Student: What surface of the target does the binder cover? Here are the starting sequences.

Target, the cytoskeleton protein RodZ from Candidatus Accumulibacter: MLAPPGPSAAAAPANPAGAVVQSPGGQSQGAATINTPPAAVGDTLRLRFAEAAWIEVLDGRGEVLSTGFKPASSQQEITGQPPFSLVVGNARNVTVEYKGKTIDLESHTSKGVARLTVK

Binder, a 70-residue minibinder: SESYDYEGNLIKKMNEAYNIAQEVKSEESRKAILNIGKDLYDRVLKSDKYSKKRKKAAEKILKKIEKALQ

In silico complex, binder last:
Amino acid sequence: MLAPPGPSAAAAPANPAGAVVQSPGGQSQGAATINTPPAAVGDTLRLRFAEAAWIEVLDGRGEVLSTGFKPASSQQEITGQPPFSLVVGNARNVTVEYKGKTIDLESHTSKGVARLTVK
Amino acid sequence: SESYDYEGNLIKKMNEAYNIAQEVKSEESRKAILNIGKDLYDRVLKSDKYSKKRKKAAEKILKKIEKALQ
């Protein structure tokens, strides 16, 4: 793997580019590269907040993707590697969509706080 | 400096819960938000990142939250 000039001078598609196969998820370099897997690589959670709510979102790498209070009438898209661990406070006023489907928070909710894993 | 911290400043977040709850109209949502503040207090007590003095400061905020829940 390489971390060259981000993507600048050469292309590195999944199939070899004419210029050079520098390195997608690579080897010799041992580090993420050039065609840096952007934060957009992975799956996306979409959250909508009808009222102020609390969230904690971790992904399968253990990265904290989002935490804290979110304002009413707002939304957030979060990208990471499944499975996602979610804690949602004021959960009845939050909608979570993943892979085009609305995730059932109610069955995971106790005292207004939903705790669940999304895969 | 700390790039980021999963728990962050929990005492600041307790204050945020109290302040947000003052602006929320739904009683159900207001109580849910205040109860998040109480859960954050429990995390402060269990954390070794907070001195005894800071835990006492958190307790003062908890008392405001509890009064608002009545």
């Amino acid at each position: 793997m390489l971390a060259p000039p981000g993507p600048s001078a050469a292309a590195a598609p999944a199939n070899p580019a004419g210029a050079v196969v520098q390195s997608p998820g690579g080897q010799s370099q041992g580090a993420a590269t050039i065609n840096t897997p952007p934060a957009a690589v992975g799956d996306t959670l979409r959250l909508r907040f009808a009222e102020a709510a609390w969230i904690e979102v971790l992904d399968g790498r253990g990265e904290v993707l989002s935490t804290g209070f979110k304002p009413a009438s707002s939304q957030q898209e979060i990208t990471g590697q499944p499975p996602f661990s979610l804690v949602v406070g004021n959960a009845r006023n939050v909608t979570v969509e993943y892979k085009g489907k609305t995730i059932d928070l109610e069955s995971h909710t106790s005292k207004g706080v939903a705790r669940l894993t999304v895969k | 400096s700390e790039s980021y911290d999963y728990e962050g400043n929990l005492i600041k977040k307790m204050n945020e819960a109290y302040n947000i709850a003052q602006e929320v109209k739904s009683e159900e949502s207001r109580k849910a938000i205040l109860n998040i503040g109480k859960d954050l207090y429990d995390r402060v007590l269990k954390s070794d990142k907070y001195s005894k003095k800071r835990k006492k400061a958190a307790e003062k905020i908890l008392k405001k939250i509890e009064k608002a829940l009545q």

Tutor: It covers a patch of strands and loops, with the target's aromatic Trp54 and Phe69 flanked by charged Glu56 and Arg92. Two binder helices lie against it, and an early loop reaches the target's Leu58 and Val64. All structures and outcomes here come from computed models of the interface, not from measurements. Each trial alters the incumbent, the best design so far.

Student: What happens with glutamine in place of the binder's Glu28, asparagine in place of Ser29 and phenylalanine in place of Ile36?

Tutor: The variant is predicted to bind far worse, with no reliable placement. In the incumbent, Glu28 forms a salt bridge with the target's Arg92, Ser29 hydrogen-bonds to its Glu51 and Asn93, and Ile36 sits against its Trp54, Phe69 and Gly89. Lost charge or added bulk could be responsible.

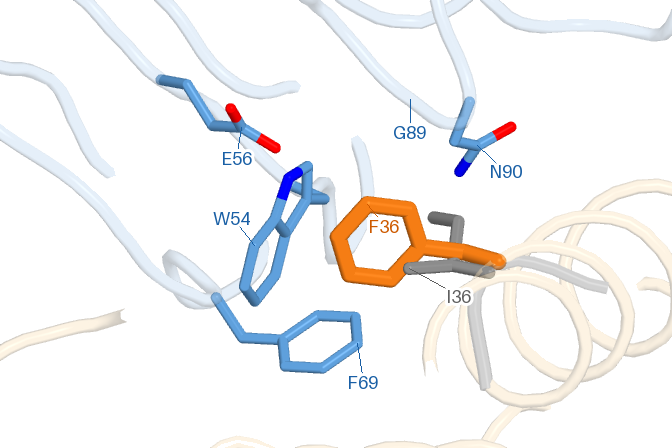
Phenylalanine in place of Ile36, overlaid on the earlier pose near the target's Trp54, Phe69 and Gly89, with the old side chain gray, the new one orange and target residues blue. Here and below, any dashes link polar atoms that lie close in one sampled model; a bond that most other predictions lack is treated as absent in the text.

Student: And valine in place of Ala17, aspartate in place of Glu28 and phenylalanine in place of Asp39?

Tutor: Predicted binding is much worse. Yet Val17 still touches the target's Phe69, and Asp28 keeps the salt bridge. On the second helix, Phe39 lies against the target's Trp54, Val87 and Arg115, where aspartate only grazed Arg115. These contacts don't explain the decline.

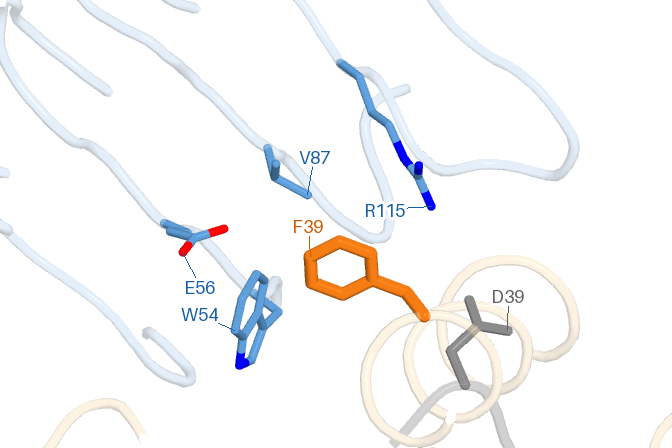
Phenylalanine in place of Asp39, with the target's Trp54, Val87 and Arg115.

Student: What about valine in place of Tyr6, aspartate in place of Glu16 and lysine in place of Glu28?

Tutor: That is predicted to bind far worse, and its position is uncertain. Tyr6, in the early loop, hydrogen-bonded to the target's Glu56 and covered its Leu58 and Val64, while Glu16 rested on its Phe69. Both become shorter, and Lys28 might repel the target's Arg92.

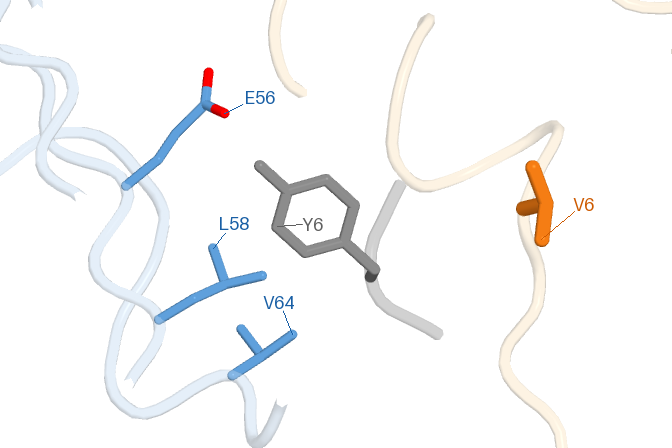
Valine in place of Tyr6, overlaid on the earlier pose beside the target's Glu56, Leu58 and Val64.

Student: Valine in place of Ile20, methionine in place of Ala32 and glutamate in place of Leu40?

Tutor: Again the design is expected to bind far worse, without a dependable pose. Ile20 met the target's Phe69, Ala32 its Asn90 and Leu40 its Trp54. Methionine may need too much room, and glutamate puts a charge where a hydrophobic side chain covered a ring.

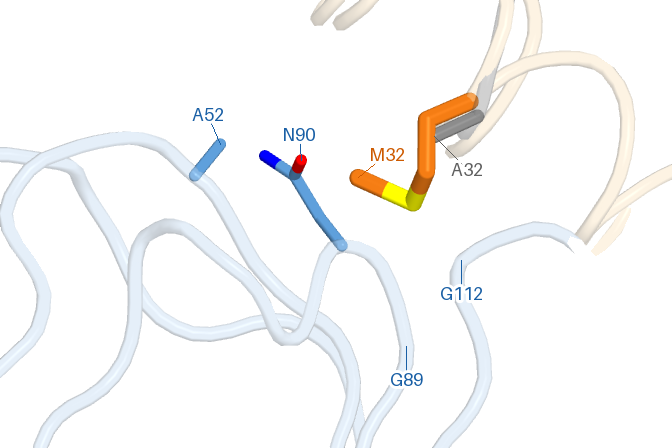
Methionine in place of Ala32, overlaid on the earlier pose near the target's Gly89, Asn90 and Gly112.

Student: How about isoleucine in place of Tyr4, valine in place of Ile33 and lysine in place of Arg43?

Tutor: It is predicted to bind much worse, in a different pose. Position 4 leaves the target's Val64, and position 33 trades the target's Ala52 and Phe69 for Trp54. Arg43's salt bridge to the target's Glu56 disappears although lysine is also positive, so charge alone doesn't preserve it here.

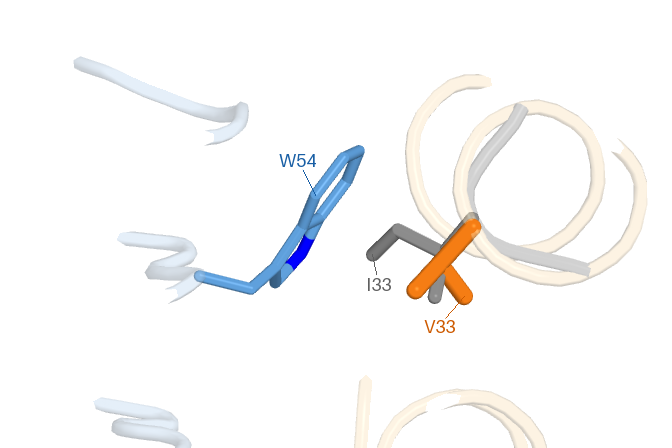
Valine in place of Ile33 by the target's Trp54, with the old binder superimposed on the new pose.

Student: Suppose we have lysine in place of Tyr6, tyrosine in place of Ile20 and tryptophan in place of Leu40.

Tutor: The prediction is far worse binding, with no trustworthy arrangement. Tyr6's ring is gone, and large rings replace the aliphatic side chains that met the target's Phe69 and Trp54. Crowding is plausible, but unproven.

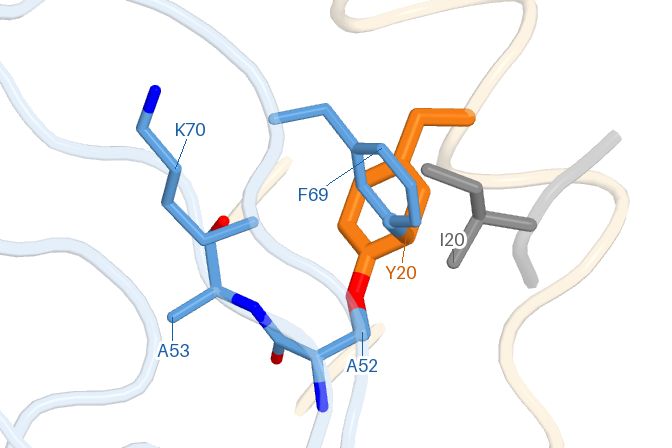
Tyrosine in place of Ile20, with the target's Ala52 and Phe69.

Student: Glutamine in place of Tyr6, serine in place of Glu16 and alanine in place of Ser26?

Tutor: This too is predicted to bind far worse and cannot be placed reliably. Ser26, in the loop between the helices, only brushed the target's Glu51. Serine at 16 offers the target's Phe69 less surface than glutamate did, though no substitution is isolated.

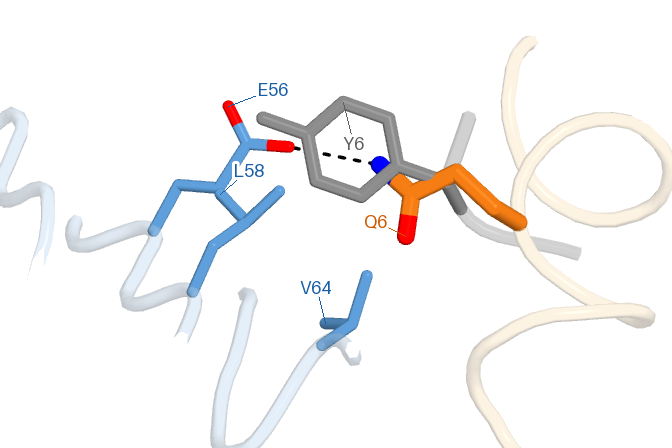
Glutamine in place of Tyr6, with the target's Glu56, Leu58 and Val64.

Student: What follows from lysine in place of Glu28, asparagine in place of Leu40 and leucine in place of Arg43?

Tutor: The design is predicted to bind worse. It takes another pose, where none of these residues keeps a steady contact. The salt bridges to the target's Arg92 and Glu56 vanish along with Leu40's cover on its Trp54, which probably loosens the second helix at both ends.

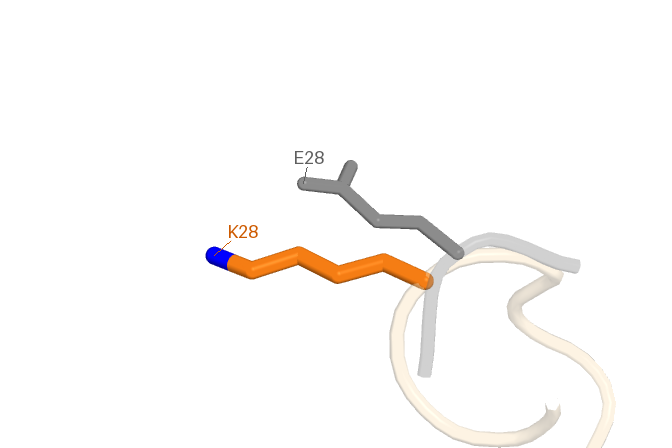
Lysine in place of Glu28, with the old binder superimposed on the new pose and no target residue near enough to draw.

Student: And threonine in place of Ser26, leucine in place of Ala32 and phenylalanine in place of Arg43?

Tutor: Worse binding is predicted, and the binder relocates. Thr26 now hydrogen-bonds to the target's Glu56 and touches its Leu58, while Leu32 meets its Trp54 instead of Asn90. Phe43 lies on the target's Pro4 and Pro5. The new contacts apparently don't repay the loss of the old arrangement, including Arg43's salt bridge.

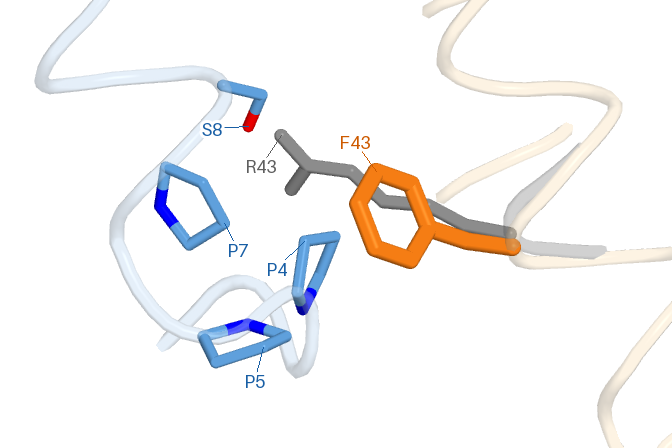
Phenylalanine in place of Arg43 by the target's Pro4 and Pro5, with the old binder superimposed on the new pose.

Student: Tyrosine in place of Ser26, leucine in place of Ile36 and tryptophan in place of Leu40?

Tutor: That variant is predicted to bind far worse and finds no convincing pose. Ile36 and Leu40, a helical turn apart, both rested on the target's Trp54. The replacements are hydrophobic too, so shape may matter, although the larger loop residue could also interfere.

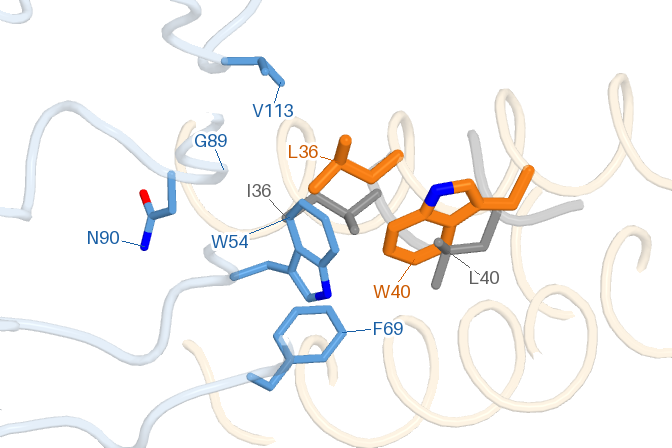
Leucine in place of Ile36 and tryptophan in place of Leu40, with the target's Trp54, Phe69 and Gly89.

Student: What of glutamine in place of Ser26, leucine in place of Glu28 and glutamate in place of Asp39?

Tutor: Computed binding is far worse, and the placement is doubtful. Ser26 and Asp39 had only glancing contacts. The clearest chemical loss is at 28, since leucine cannot form a salt bridge with the target's Arg92.

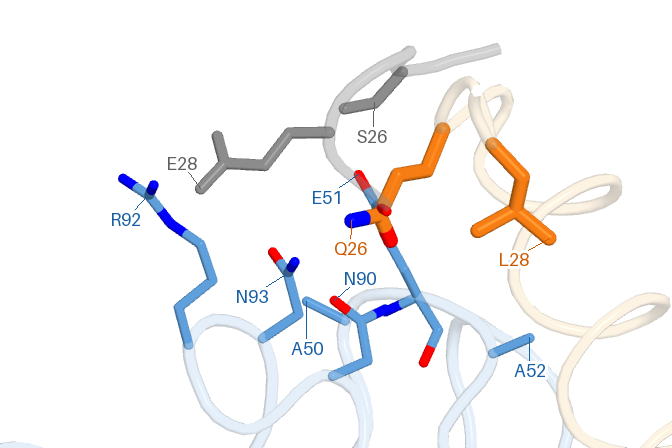
Leucine in place of Glu28 and glutamine in place of Ser26, overlaid on the earlier pose near the target's Glu51 and Arg92.

Student: Asparagine in place of Tyr6, lysine in place of Glu28 and glutamate in place of Asp39?

Tutor: It is expected to bind much worse. The pose shifts and none of the new side chains holds a steady contact. The binder's Ala32 also leaves the target's Asn90, and Ile33 leaves its Ala52. Reversing the charge at 28 may help dislodge that stretch.

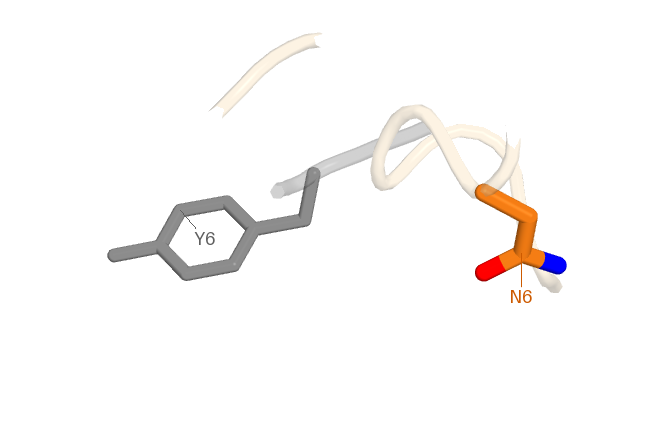
Asparagine in place of Tyr6, with the old binder superimposed on the new pose and no target residue near enough to draw.

Student: How does it fare with phenylalanine in place of Val24, valine in place of Glu28 and leucine in place of Arg43?

Tutor: Far worse binding is predicted, with no settled pose. Val24, in the loop, scarcely reached the target's Glu51. The other substitutions remove the charged partners of the target's Arg92 and Glu56, a likelier cause.

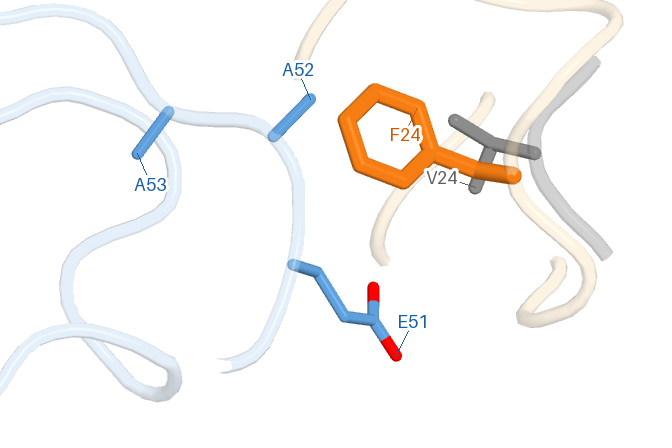
Phenylalanine in place of Val24, overlaid on the earlier pose near the target's Glu51 and Ala52.

Student: What about alanine in place of Tyr6, threonine in place of Ile36 and tyrosine in place of Asp39?

Tutor: This design is predicted to bind far better and becomes the incumbent, with all three substitutions. Ala6 has no steady contact, so Tyr6 is dispensable here. The smaller Thr36 keeps the target's Trp54 and Gly89 but leaves its Phe69. Tyr39 lies against the target's Glu56, Val87 and Arg115 and hydrogen-bonds to Glu56. The binder's Asn35 gains a hydrogen bond to the backbone of the target's Lys111, and Ile33 moves from the target's Ala52 to Asn90.

The ring probably fills space that aspartate left open. But phenylalanine reached much the same spot in a losing trial, so the hydroxyl or the accompanying substitutions may matter.

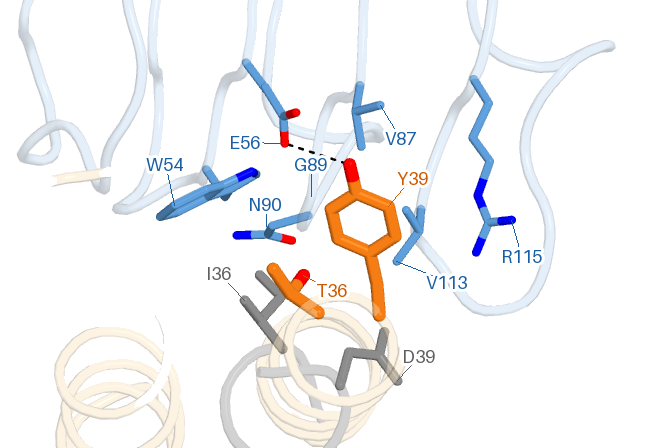
Threonine in place of Ile36 and tyrosine in place of Asp39, with the target's Trp54, Glu56, Val87, Gly89 and Arg115.

Student: From there, methionine in place of Glu16, arginine in place of Ala32 and valine in place of Tyr39?

Tutor: The result is predicted to bind far worse than the new incumbent, and the pose changes. Met16 touches the target's Phe69 and Gly89, but Val39 loses Tyr39's contacts. Arg32 merely skims the target's Glu56, whereas alanine nestled against its Asn90 and Gly112. Every larger residue at 32 has come in a losing trial, which suggests limited room.

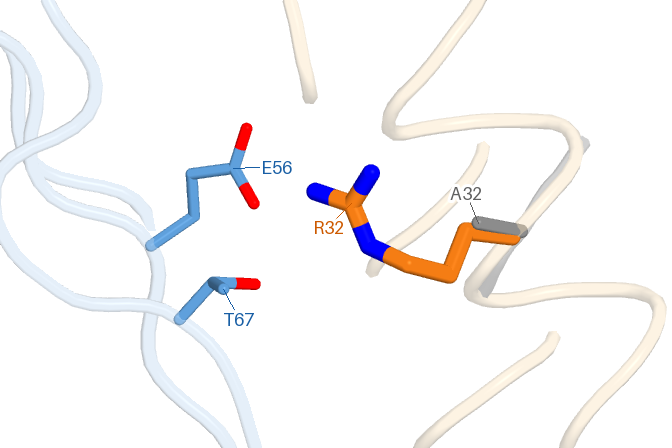
Arginine in place of Ala32 near the target's Glu56 and Thr67, with the old binder superimposed on the new pose.

Student: And asparagine in place of Glu2, aspartate in place of Lys13 and lysine in place of Asp48?

Tutor: It is predicted to bind better, and all three carry forward. Loop positions 2 and 48 have no steady target contact before or after. On the first helix, Lys13 simply leaned on the target's Trp54, while Asp13 also hydrogen-bonds to it, presumably through the ring NH. That may be the gain, though it isn't isolated. Ile20 adds the target's Ala52, and Tyr39 adds its Trp54 while losing the hydrogen bond to Glu56, so that bond seems inessential.

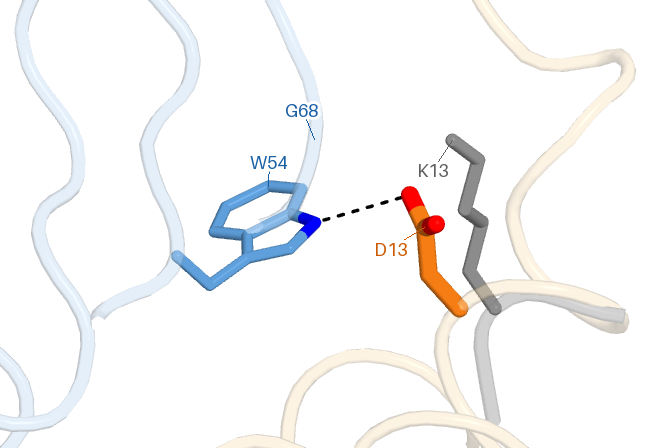
Aspartate in place of Lys13, with the target's Trp54 and Gly68.

Student: What about glutamate in place of Asp5, glycine in place of Ala32 and glutamate in place of Ala57?

Tutor: Predicted binding is about the same, so the incumbent stays. Positions 5 and 57 remain without steady contacts. Gly32 loses the target's Gly112 and only grazes its Asn90. Ser29 swaps its hydrogen bonds to the target's Glu51 and Asn93 for one to Asn90, Thr36 bonds to Asn90's backbone, and Ile20 leaves the target's Ala52. The gains and losses seem to cancel.

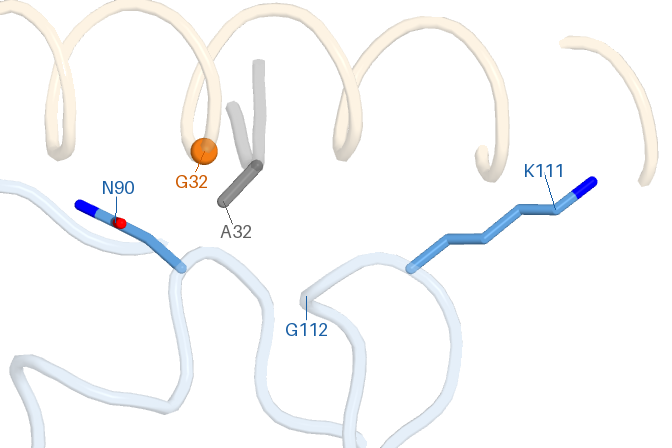
Glycine in place of Ala32, with the target's Asn90, Lys111 and Gly112.

Student: Which design is best overall?

Tutor: The one carrying Asn2, Ala6, Asp13, Thr36, Tyr39 and Lys48. It is predicted to bind far better than the start, with a confidently modelled interface.

Its sequence: SNSYDAEGNLIKDMNEAYNIAQEVKSEESRKAILNTGKYLYDRVLKSKKYSKKRKKAAEKILKKIEKALQ

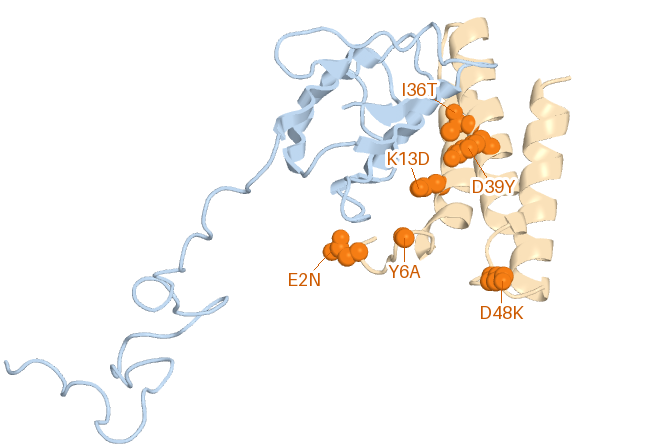
The final complex, with the target pale blue, the binder pale orange and side chains that differ from the start as orange spheres.

Student: So what does this target want from a binder?

Tutor: The predictions favor surrounding the target's Trp54 with a hydrogen-bond acceptor at binder position 13, a compact threonine at 36, tyrosine at 39 and leucine at 40. The tyrosine also covers the target's Val87 and Arg115, while the binder's Glu16, Ala17, Ile20 and Ile33 enclose the target's Phe69.

Around that core, they favor Glu28 facing the target's Arg92, Arg43 facing its Glu56, polar Ser29 and Asn35 against its loops, and alanine or glycine at 32. They disfavor removing either salt bridge, enlarging position 32, or putting polar or bulky residues at 40. Since the substitutions came in groups, these preferences remain inferences.